The surface this nanobody covers on its target, a CGNR zinc finger domain-containing protein from Alphaproteobacteria, is part helix and part loop. The helices present small and hydrophobic side chains beside a run of charged ones, while the loop mixes exposed leucines with charged and polar groups.

Target sequence: MLPVTASVPDPEEVRDGFRFRGGHAALDLTATLTGRLKETQRDLLAQPEDVLRWLRAAGFDCAATAPDDRLLAAARQLREAVYTLAMRRLAEQTLPASARTILNNTAGLPAAAPEIAADGRMRLRGDAASLLTLVAREAVSLLGGEMADRIRQCEGDGCAILFLDTSRSGDRRWCSMTACGNRHKVAAFRQRREKP

Starting nanobody: QVQLVESGGGLVQAGGSLRLSCAASGSIFDDDIVGWYRQAPGKQRELVATIFPFDLELYADSVKGRFTISRDNAKNTVYLQMNSLKPEDTAVYYCRHIRYLNRGTPDYWGQGTQVTVSS

Backbone model:
Amino acid sequence: MLPVTASVPDPEEVRDGFRFRGGHAALDLTATLTGRLKETQRDLLAQPEDVLRWLRAAGFDCAATAPDDRLLAAARQLREAVYTLAMRRLAEQTLPASARTILNNTAGLPAAAPEIAADGRMRLRGDAASLLTLVAREAVSLLGGEMADRIRQCEGDGCAILFLDTSRSGDRRWCSMTACGNRHKVAAFRQRREKP
Amino acid sequence: QVQLVESGGGLVQAGGSLRLSCAASGSIFDDDIVGWYRQAPGKQRELVATIFPFDLELYADSVKGRFTISRDNAKNTVYLQMNSLKPEDTAVYYCRHIRYLNRGTPDYWGQGTQVTVSS
């Protein structure tokens, strides 16, 4: 099975109600707050248990722990710091120190470490906090690395999803053809038919 | 519970400016989501501008470059500076707060303030 973070469109873009259209775990975390550009915002990380659900849906082997409000707040803070930094990068604007501090402090915490399992495969098991640290470290690598200029905001009407464009052409416009690209093409076709 | 009271609306000529204020009865925290929405007669309520955590400002395309959202948490107040107003900006403007740290993400709306832009 191909990794869920691969650039191949739609292999498993919605899992347990969470959207995985970003092509990178840090960007997928930002999609857990929906409707940023709409009247109705919905935070899919509504309860502490939702953080565990997201980590597992993202493909992490998250140890059974009793999640609490501190975990929820940490996940939400990390998410919004990553979103802000990505948006500022996209706009070629100064990266705010407050968001950089949250990201860097989270990335500096103890992280889950990979291991070789009995079947010879790599396993990355940890508690929720150590897995969030790993997501933060991946965000630092993304935002501070060569792929940062491949981060895009979806052009779907009212869509705020961020995705990493790893296409050969480098001109991908939508987070998902199924979710956003087809709706745009249908709307544009209707507009052309309705004009003189 | 947070009560929100908008002020600063009124009648203005096209090309003019207005500044809306939204006073909150309780503290505004840095990670609260605050915003302005508007509803013209016979239309659906729509986003105008929102501040997300870390002061990330998002704007509707129709107002980009003309409107600026800001907040002063020490004064428990959110502002909308509206410049280069057009008749199509005529609407009731609503302040909105989402208390982000609370479970369930409580959502508060003001009663609205009328903005009328004449030709």

All structures and outcomes described here come from a structural model, so they are plausible predictions that no measurement has checked. Numbering is sequential along each chain and follows no antibody scheme. Each variant is compared with its parent, the best design up to that point.

At the start, the binder's CDR2 lies against the helices, with F54 touching target E80, A81, T84, S98, A99 and I102. In CDR3, R96 hydrogen bonds to the target loop, Y100 hydrogen bonds to target D43, R79 and E80, and R103 forms a salt bridge with target D69. Framework residues gather around target L37 and E39.

The first variant has two replacements, F to M at position 54 and R to Y at position 96, and predicted binding is greatly reduced. Methionine lacks the flat ring that rests on the helices, and tyrosine lacks the guanidinium group that bonds to target Q41 and the E39 backbone. The model cannot place this binder reliably, and either loss could be responsible.

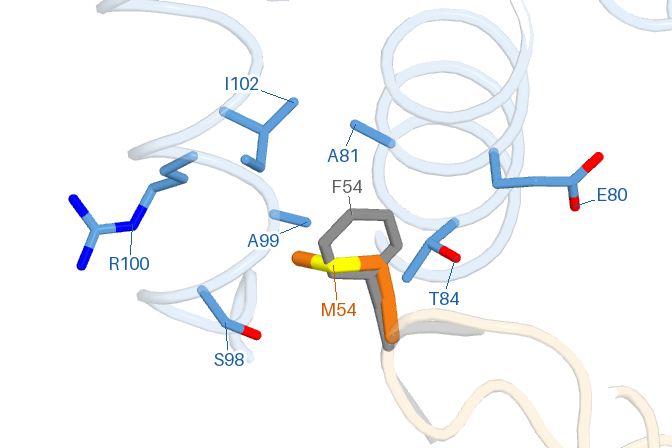
F to M at position 54, overlaid on the parent's pose near target A81, T84 and I102, with the old side chain gray, the new one orange and target residues blue. In every panel, a dashed line is a polar contact in that particular model; the description keeps to bonds found in a majority of the models.

Combining L to I at position 56 with R to T at position 96 also sharply reduces predicted binding. The parent's L56 lies against target Y83, T84 and M87. Isoleucine branches closer to the backbone and may fit there differently, while threonine is probably too short to reach the target loop. No dependable complex emerges to separate these effects.

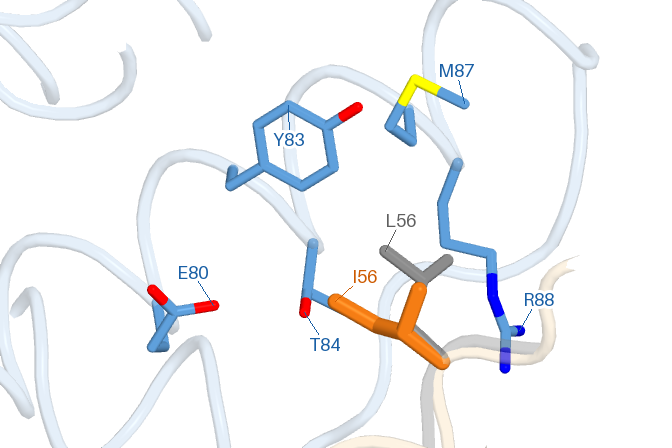
L to I at position 56, overlaid on the parent's pose beside target Y83, T84 and M87.

With F to Y at position 54 and G to F at position 104, predicted binding is reduced. Tyrosine keeps the ring's contacts and adds a hydrogen bond to the target Q77 backbone, while binder F104 finds no lasting partner. Binder N102 gains a bond to target R76, but Y100 loses its bonds to target R79 and E80. New hydrogen bonds evidently do not guarantee a better design.

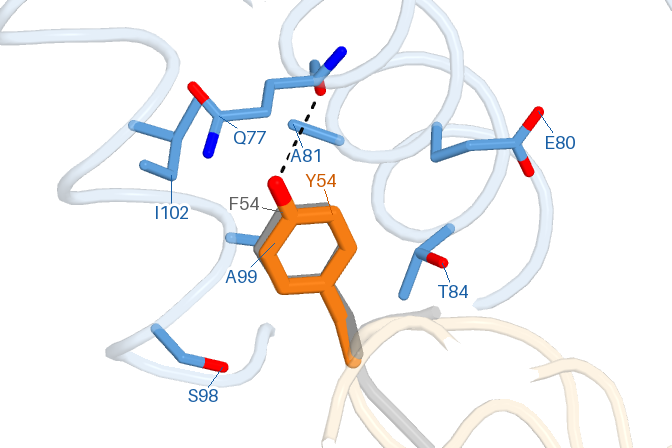
F to Y at position 54, with target Q77, E80, A81 and I102.

Next come F to A at position 52 and P to N at position 53. Predicted binding is greatly reduced, and the binder's placement becomes uncertain. In the parent, F52 touches target L33 and R36, while P53 rests on target E80 and bonds through its backbone to T84. Removing both a large side chain and a rigid proline may loosen CDR2.

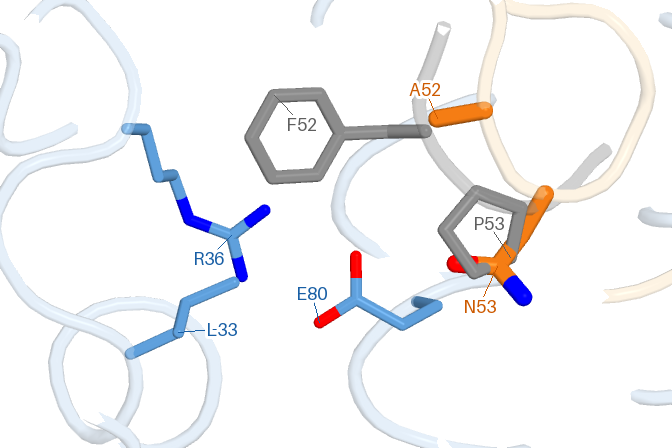
F to A at position 52 and P to N at position 53, near target L33, R36 and E80.

Pairing L to V at position 58 with R to W at position 96 strongly reduces predicted binding. Valine has less reach toward target L37, and bulky tryptophan is unlikely to reproduce arginine's bonds to the target loop. Without a trustworthy pose, both explanations remain inferences.

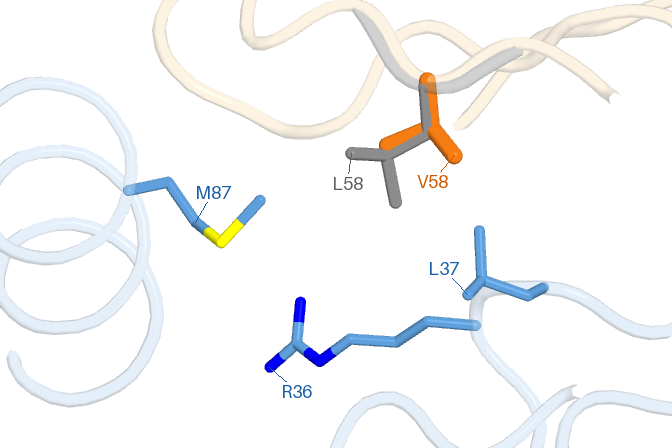
L to V at position 58, overlaid on the parent's pose near target R36, L37 and M87.

With F to Q at position 52 and R to K at position 99, predicted binding is improved. Binder Q52 trades the ring's contacts with target L33 and R36 for a hydrogen bond to R36, whose guanidinium is a natural partner for an amide oxygen. Position 99 has no persistent contact before or after, so glutamine is the more visible explanation, though it is not isolated. Binder N102 gains a backbone bond to target R76, while Y37 loses its bond to target Q41 and Y100 those to target R79 and E80, which therefore seem dispensable. This variant becomes the parent.

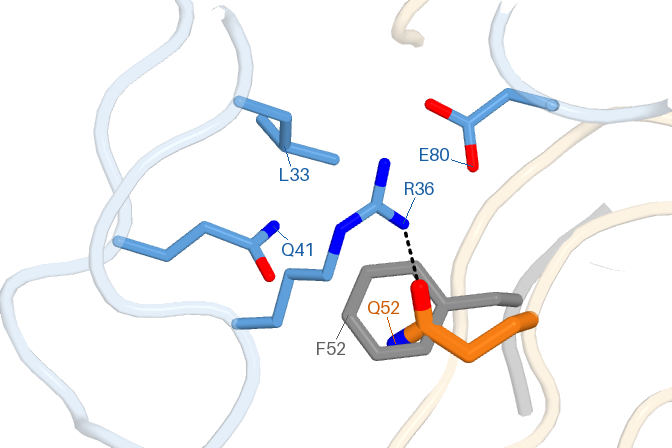
F to Q at position 52, with target L33, R36 and Q41.

A variant with F to P at position 54 and L to R at position 101 shows greatly reduced predicted binding and no reliable pose. Proline removes the aromatic ring and constrains the backbone. Arginine puts a charge where the parent's L101 rests against target A73 and Q77.

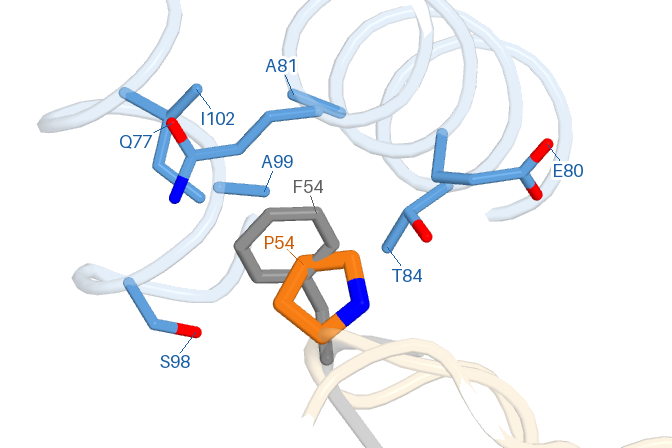
F to P at position 54, facing target A81, T84, A99 and I102.

After Q to I at position 52 and R to D at position 96, predicted binding is sharply reduced, and the model finds no convincing arrangement. Isoleucine's side chain cannot hydrogen bond to target R36. The parent's R96 bonds to the backbone of target K38 and E39, where a short, negative aspartate would probably be repelled.

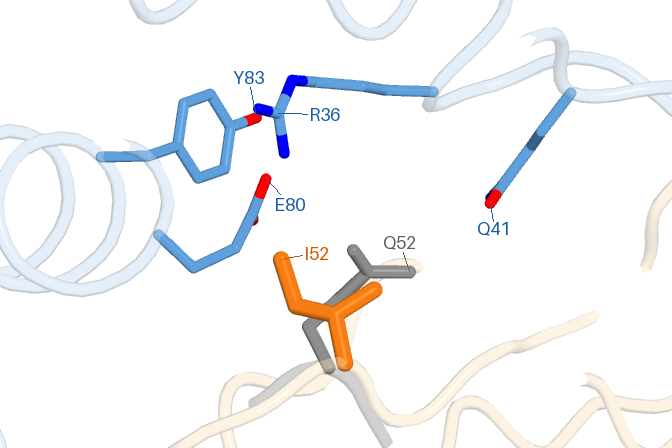
Q to I at position 52, near target R36, Q41 and Y83.

The replacements D to T at position 31 and Y to F at position 100 reduce predicted binding. Binder position 31 only grazes target Q77 in either form. F100 keeps the backbone bond to target R76 and lies against R76, R79 and E80. A wholly nonpolar ring may suit these charged surroundings less well, but the contacts show no clear loss.

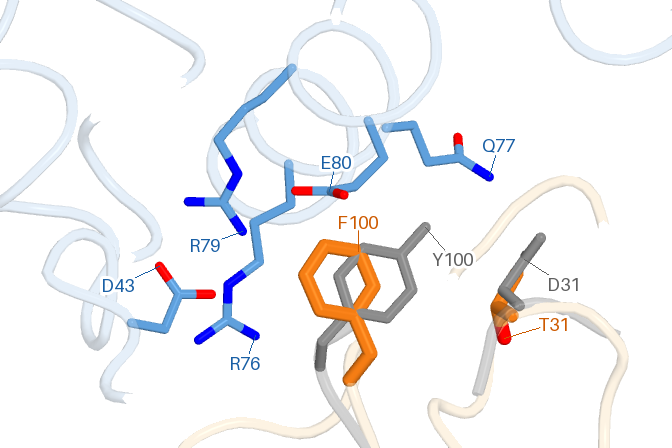
D to T at position 31 and Y to F at position 100, with target R76, Q77, R79 and E80.

When F to L at position 54 accompanies L to G at position 56, predicted binding is greatly reduced. No pose is dependable, but both replacements take hydrophobic surface away from the helices, and glycine leaves nothing to cover target Y83 and M87.

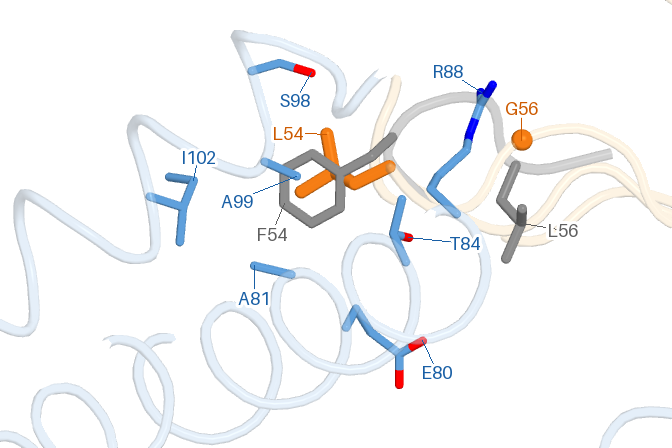
F to L at position 54 and L to G at position 56, overlaid on the parent's pose near target A81, T84, R88 and I102.

For R to L at position 96 with G to L at position 104, predicted binding is reduced. Neither leucine holds a target contact, so the bonds to the backbone of target K38, E39 and A46 disappear. Binder N102 and T105 also release target R76, and binder W109 leaves target E39. A restored bond from Y100 to target R79 apparently does not compensate.

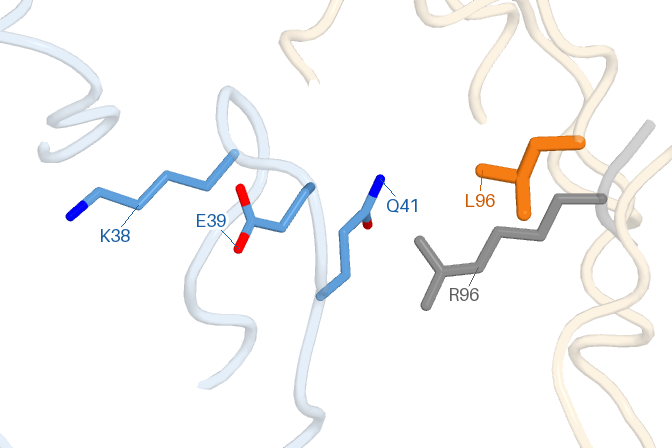
R to L at position 96, beside target K38, E39 and Q41.

Making F to A at position 54 together with Y to P at position 100 reduces predicted binding severely and leaves the binder's position unresolved. Alanine is probably too small for the helical patch, and proline may distort the stretch of CDR3 that bonds to target R76.

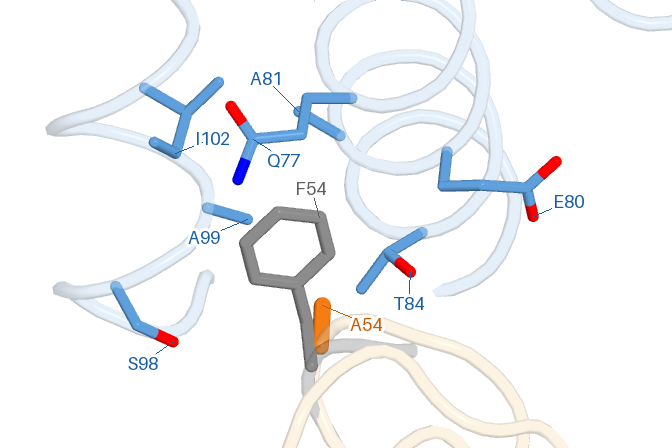
F to A at position 54, overlaid on the parent's pose near target E80, A81, T84 and I102.

With I to V at position 33 and Q to H at position 52, predicted binding is reduced. Valine gives up a faint touch on target L33 and Q41, and histidine does not keep the bond to target R36. Binder Y100 shifts from target R76 and E80 toward L33, and N102 loses its bond to target R76. Polarity alone may be insufficient at position 52.

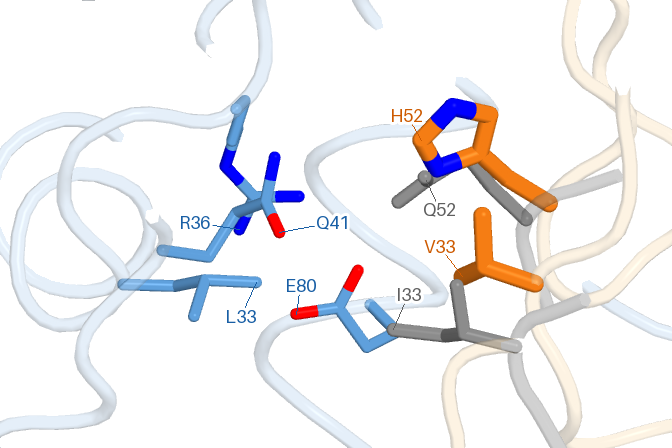
I to V at position 33 and Q to H at position 52, with target L33, R36 and Q41.

Next are V to L at position 34 and N to P at position 102, which improve predicted binding. The contacts do not readily explain this. Binder position 34 stays off the interface, and P102 only brushes target D69 and L72. Binder positions 100, 102 and 105 lose hydrogen bonds to target R76, while Y100 leaves target E80 and gains a bond to D43. Proline may stiffen CDR3, or leucine may fill the nanobody's core better. Both replacements pass into the new parent.

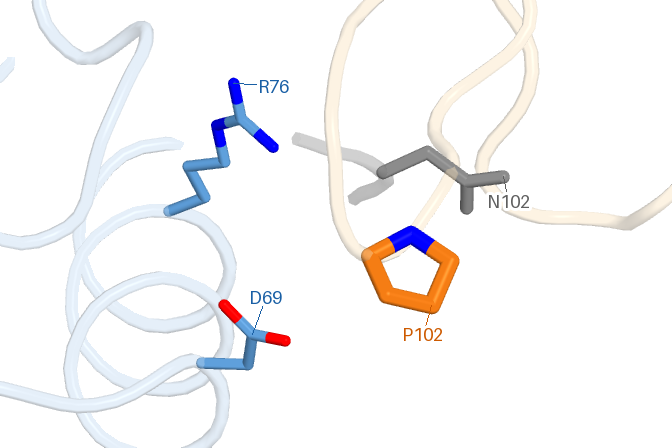
N to P at position 102, near target D69 and R76.

Combining Y to Q at position 100 with P to A at position 106 improves predicted binding. Binder Q100 keeps the bond to target D43 and adds one to R76, plausibly because an amide can donate to an acid while accepting from an arginine. A106 makes no lasting contact, but removing proline may let the loop settle, since binder G104 now bonds through its backbone to target A46 and R76. The pair is carried forward as the parent.

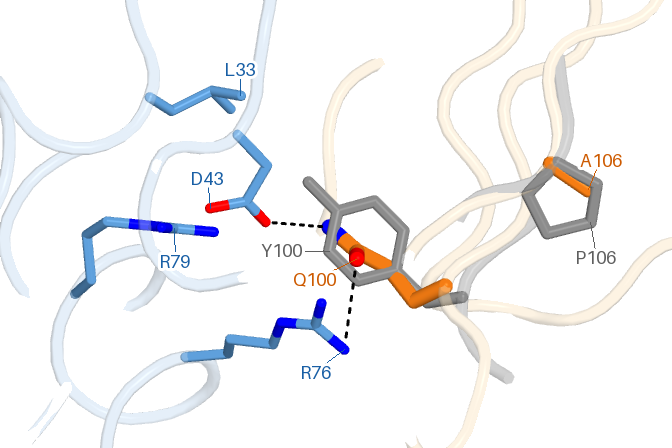
Y to Q at position 100 and P to A at position 106, with target D43, R76 and R79.

With P to V at position 102 and R to K at position 103, predicted binding is reduced. Valine gains contact with target D69, but lysine keeps neither arginine's salt bridge to D69 nor its contact with target P48. The charge is the same, so arginine's reach and flat shape may matter.

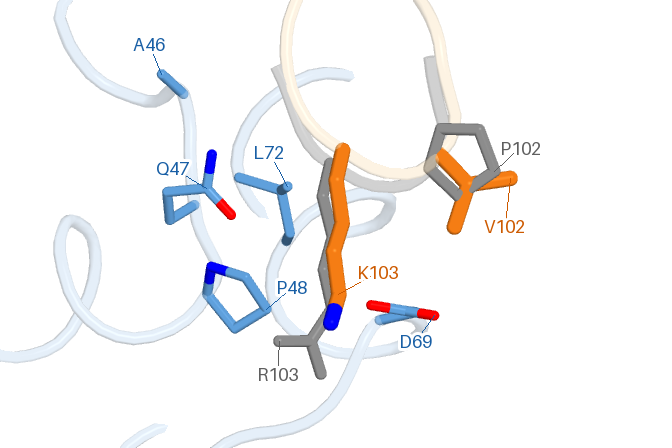
P to V at position 102 and R to K at position 103, near target P48, D69 and L72.

A variant carrying D to Y at position 55 and L to K at position 56 has greatly reduced predicted binding and cannot be placed with confidence. It removes an acid that skims target R88 and puts a positive charge against target Y83 and M87, and either change could be costly.

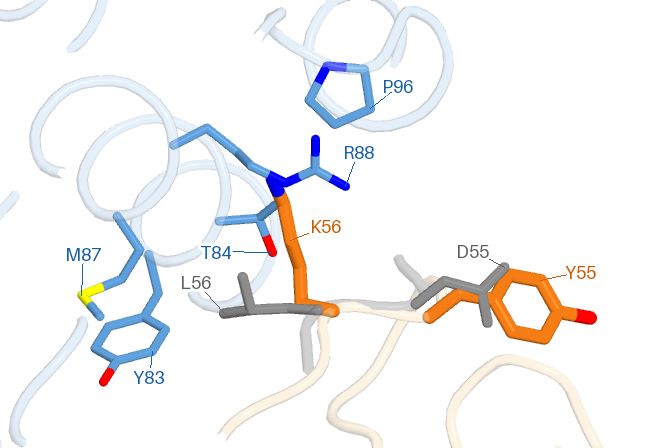
D to Y at position 55 and L to K at position 56, overlaid on the parent's pose beside target Y83, M87 and R88.

The best design overall carries L34, Q52, K99, Q100, P102 and A106. Its predicted binding is greatly improved over the start, and its interface is modelled with confidence.

Final nanobody: QVQLVESGGGLVQAGGSLRLSCAASGSIFDDDILGWYRQAPGKQRELVATIQPFDLELYADSVKGRFTISRDNAKNTVYLQMNSLKPEDTAVYYCRHIKQLPRGTADYWGQGTQVTVSS

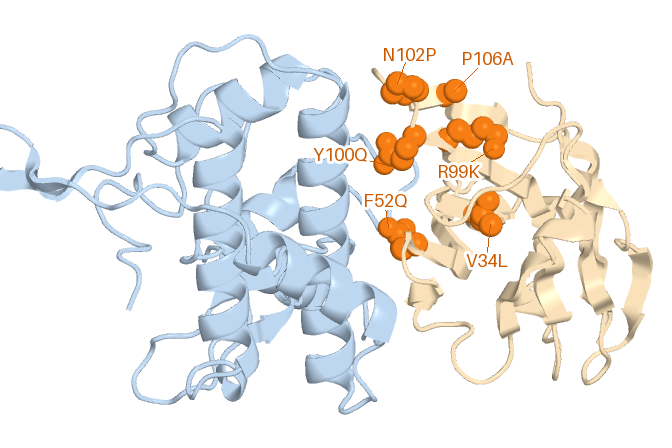
The final complex, with the target pale blue, the binder pale orange and side chains that differ from the start as orange spheres.

Because replacements come in pairs, preferences at single positions are inferred. On the target's helices, the predictions favor phenylalanine at binder position 54, flanked by P53 and L56. Along the target loop, they favor arginine at binder position 96 to bond to the backbone and glutamine at 52 to meet target R36. The best design also keeps framework Y37, R45 and W109 around target E39, and L47 and L58 on target L37. In CDR3, the predictions favor Q100 bridging target D43 and R76, proline at 102, R103 paired with target D69, and glycine at 104. They disfavor losing the aromatic ring at 54, shrinking or charging 56, adding bulk at 104, and replacing the arginine at either 96 or 103.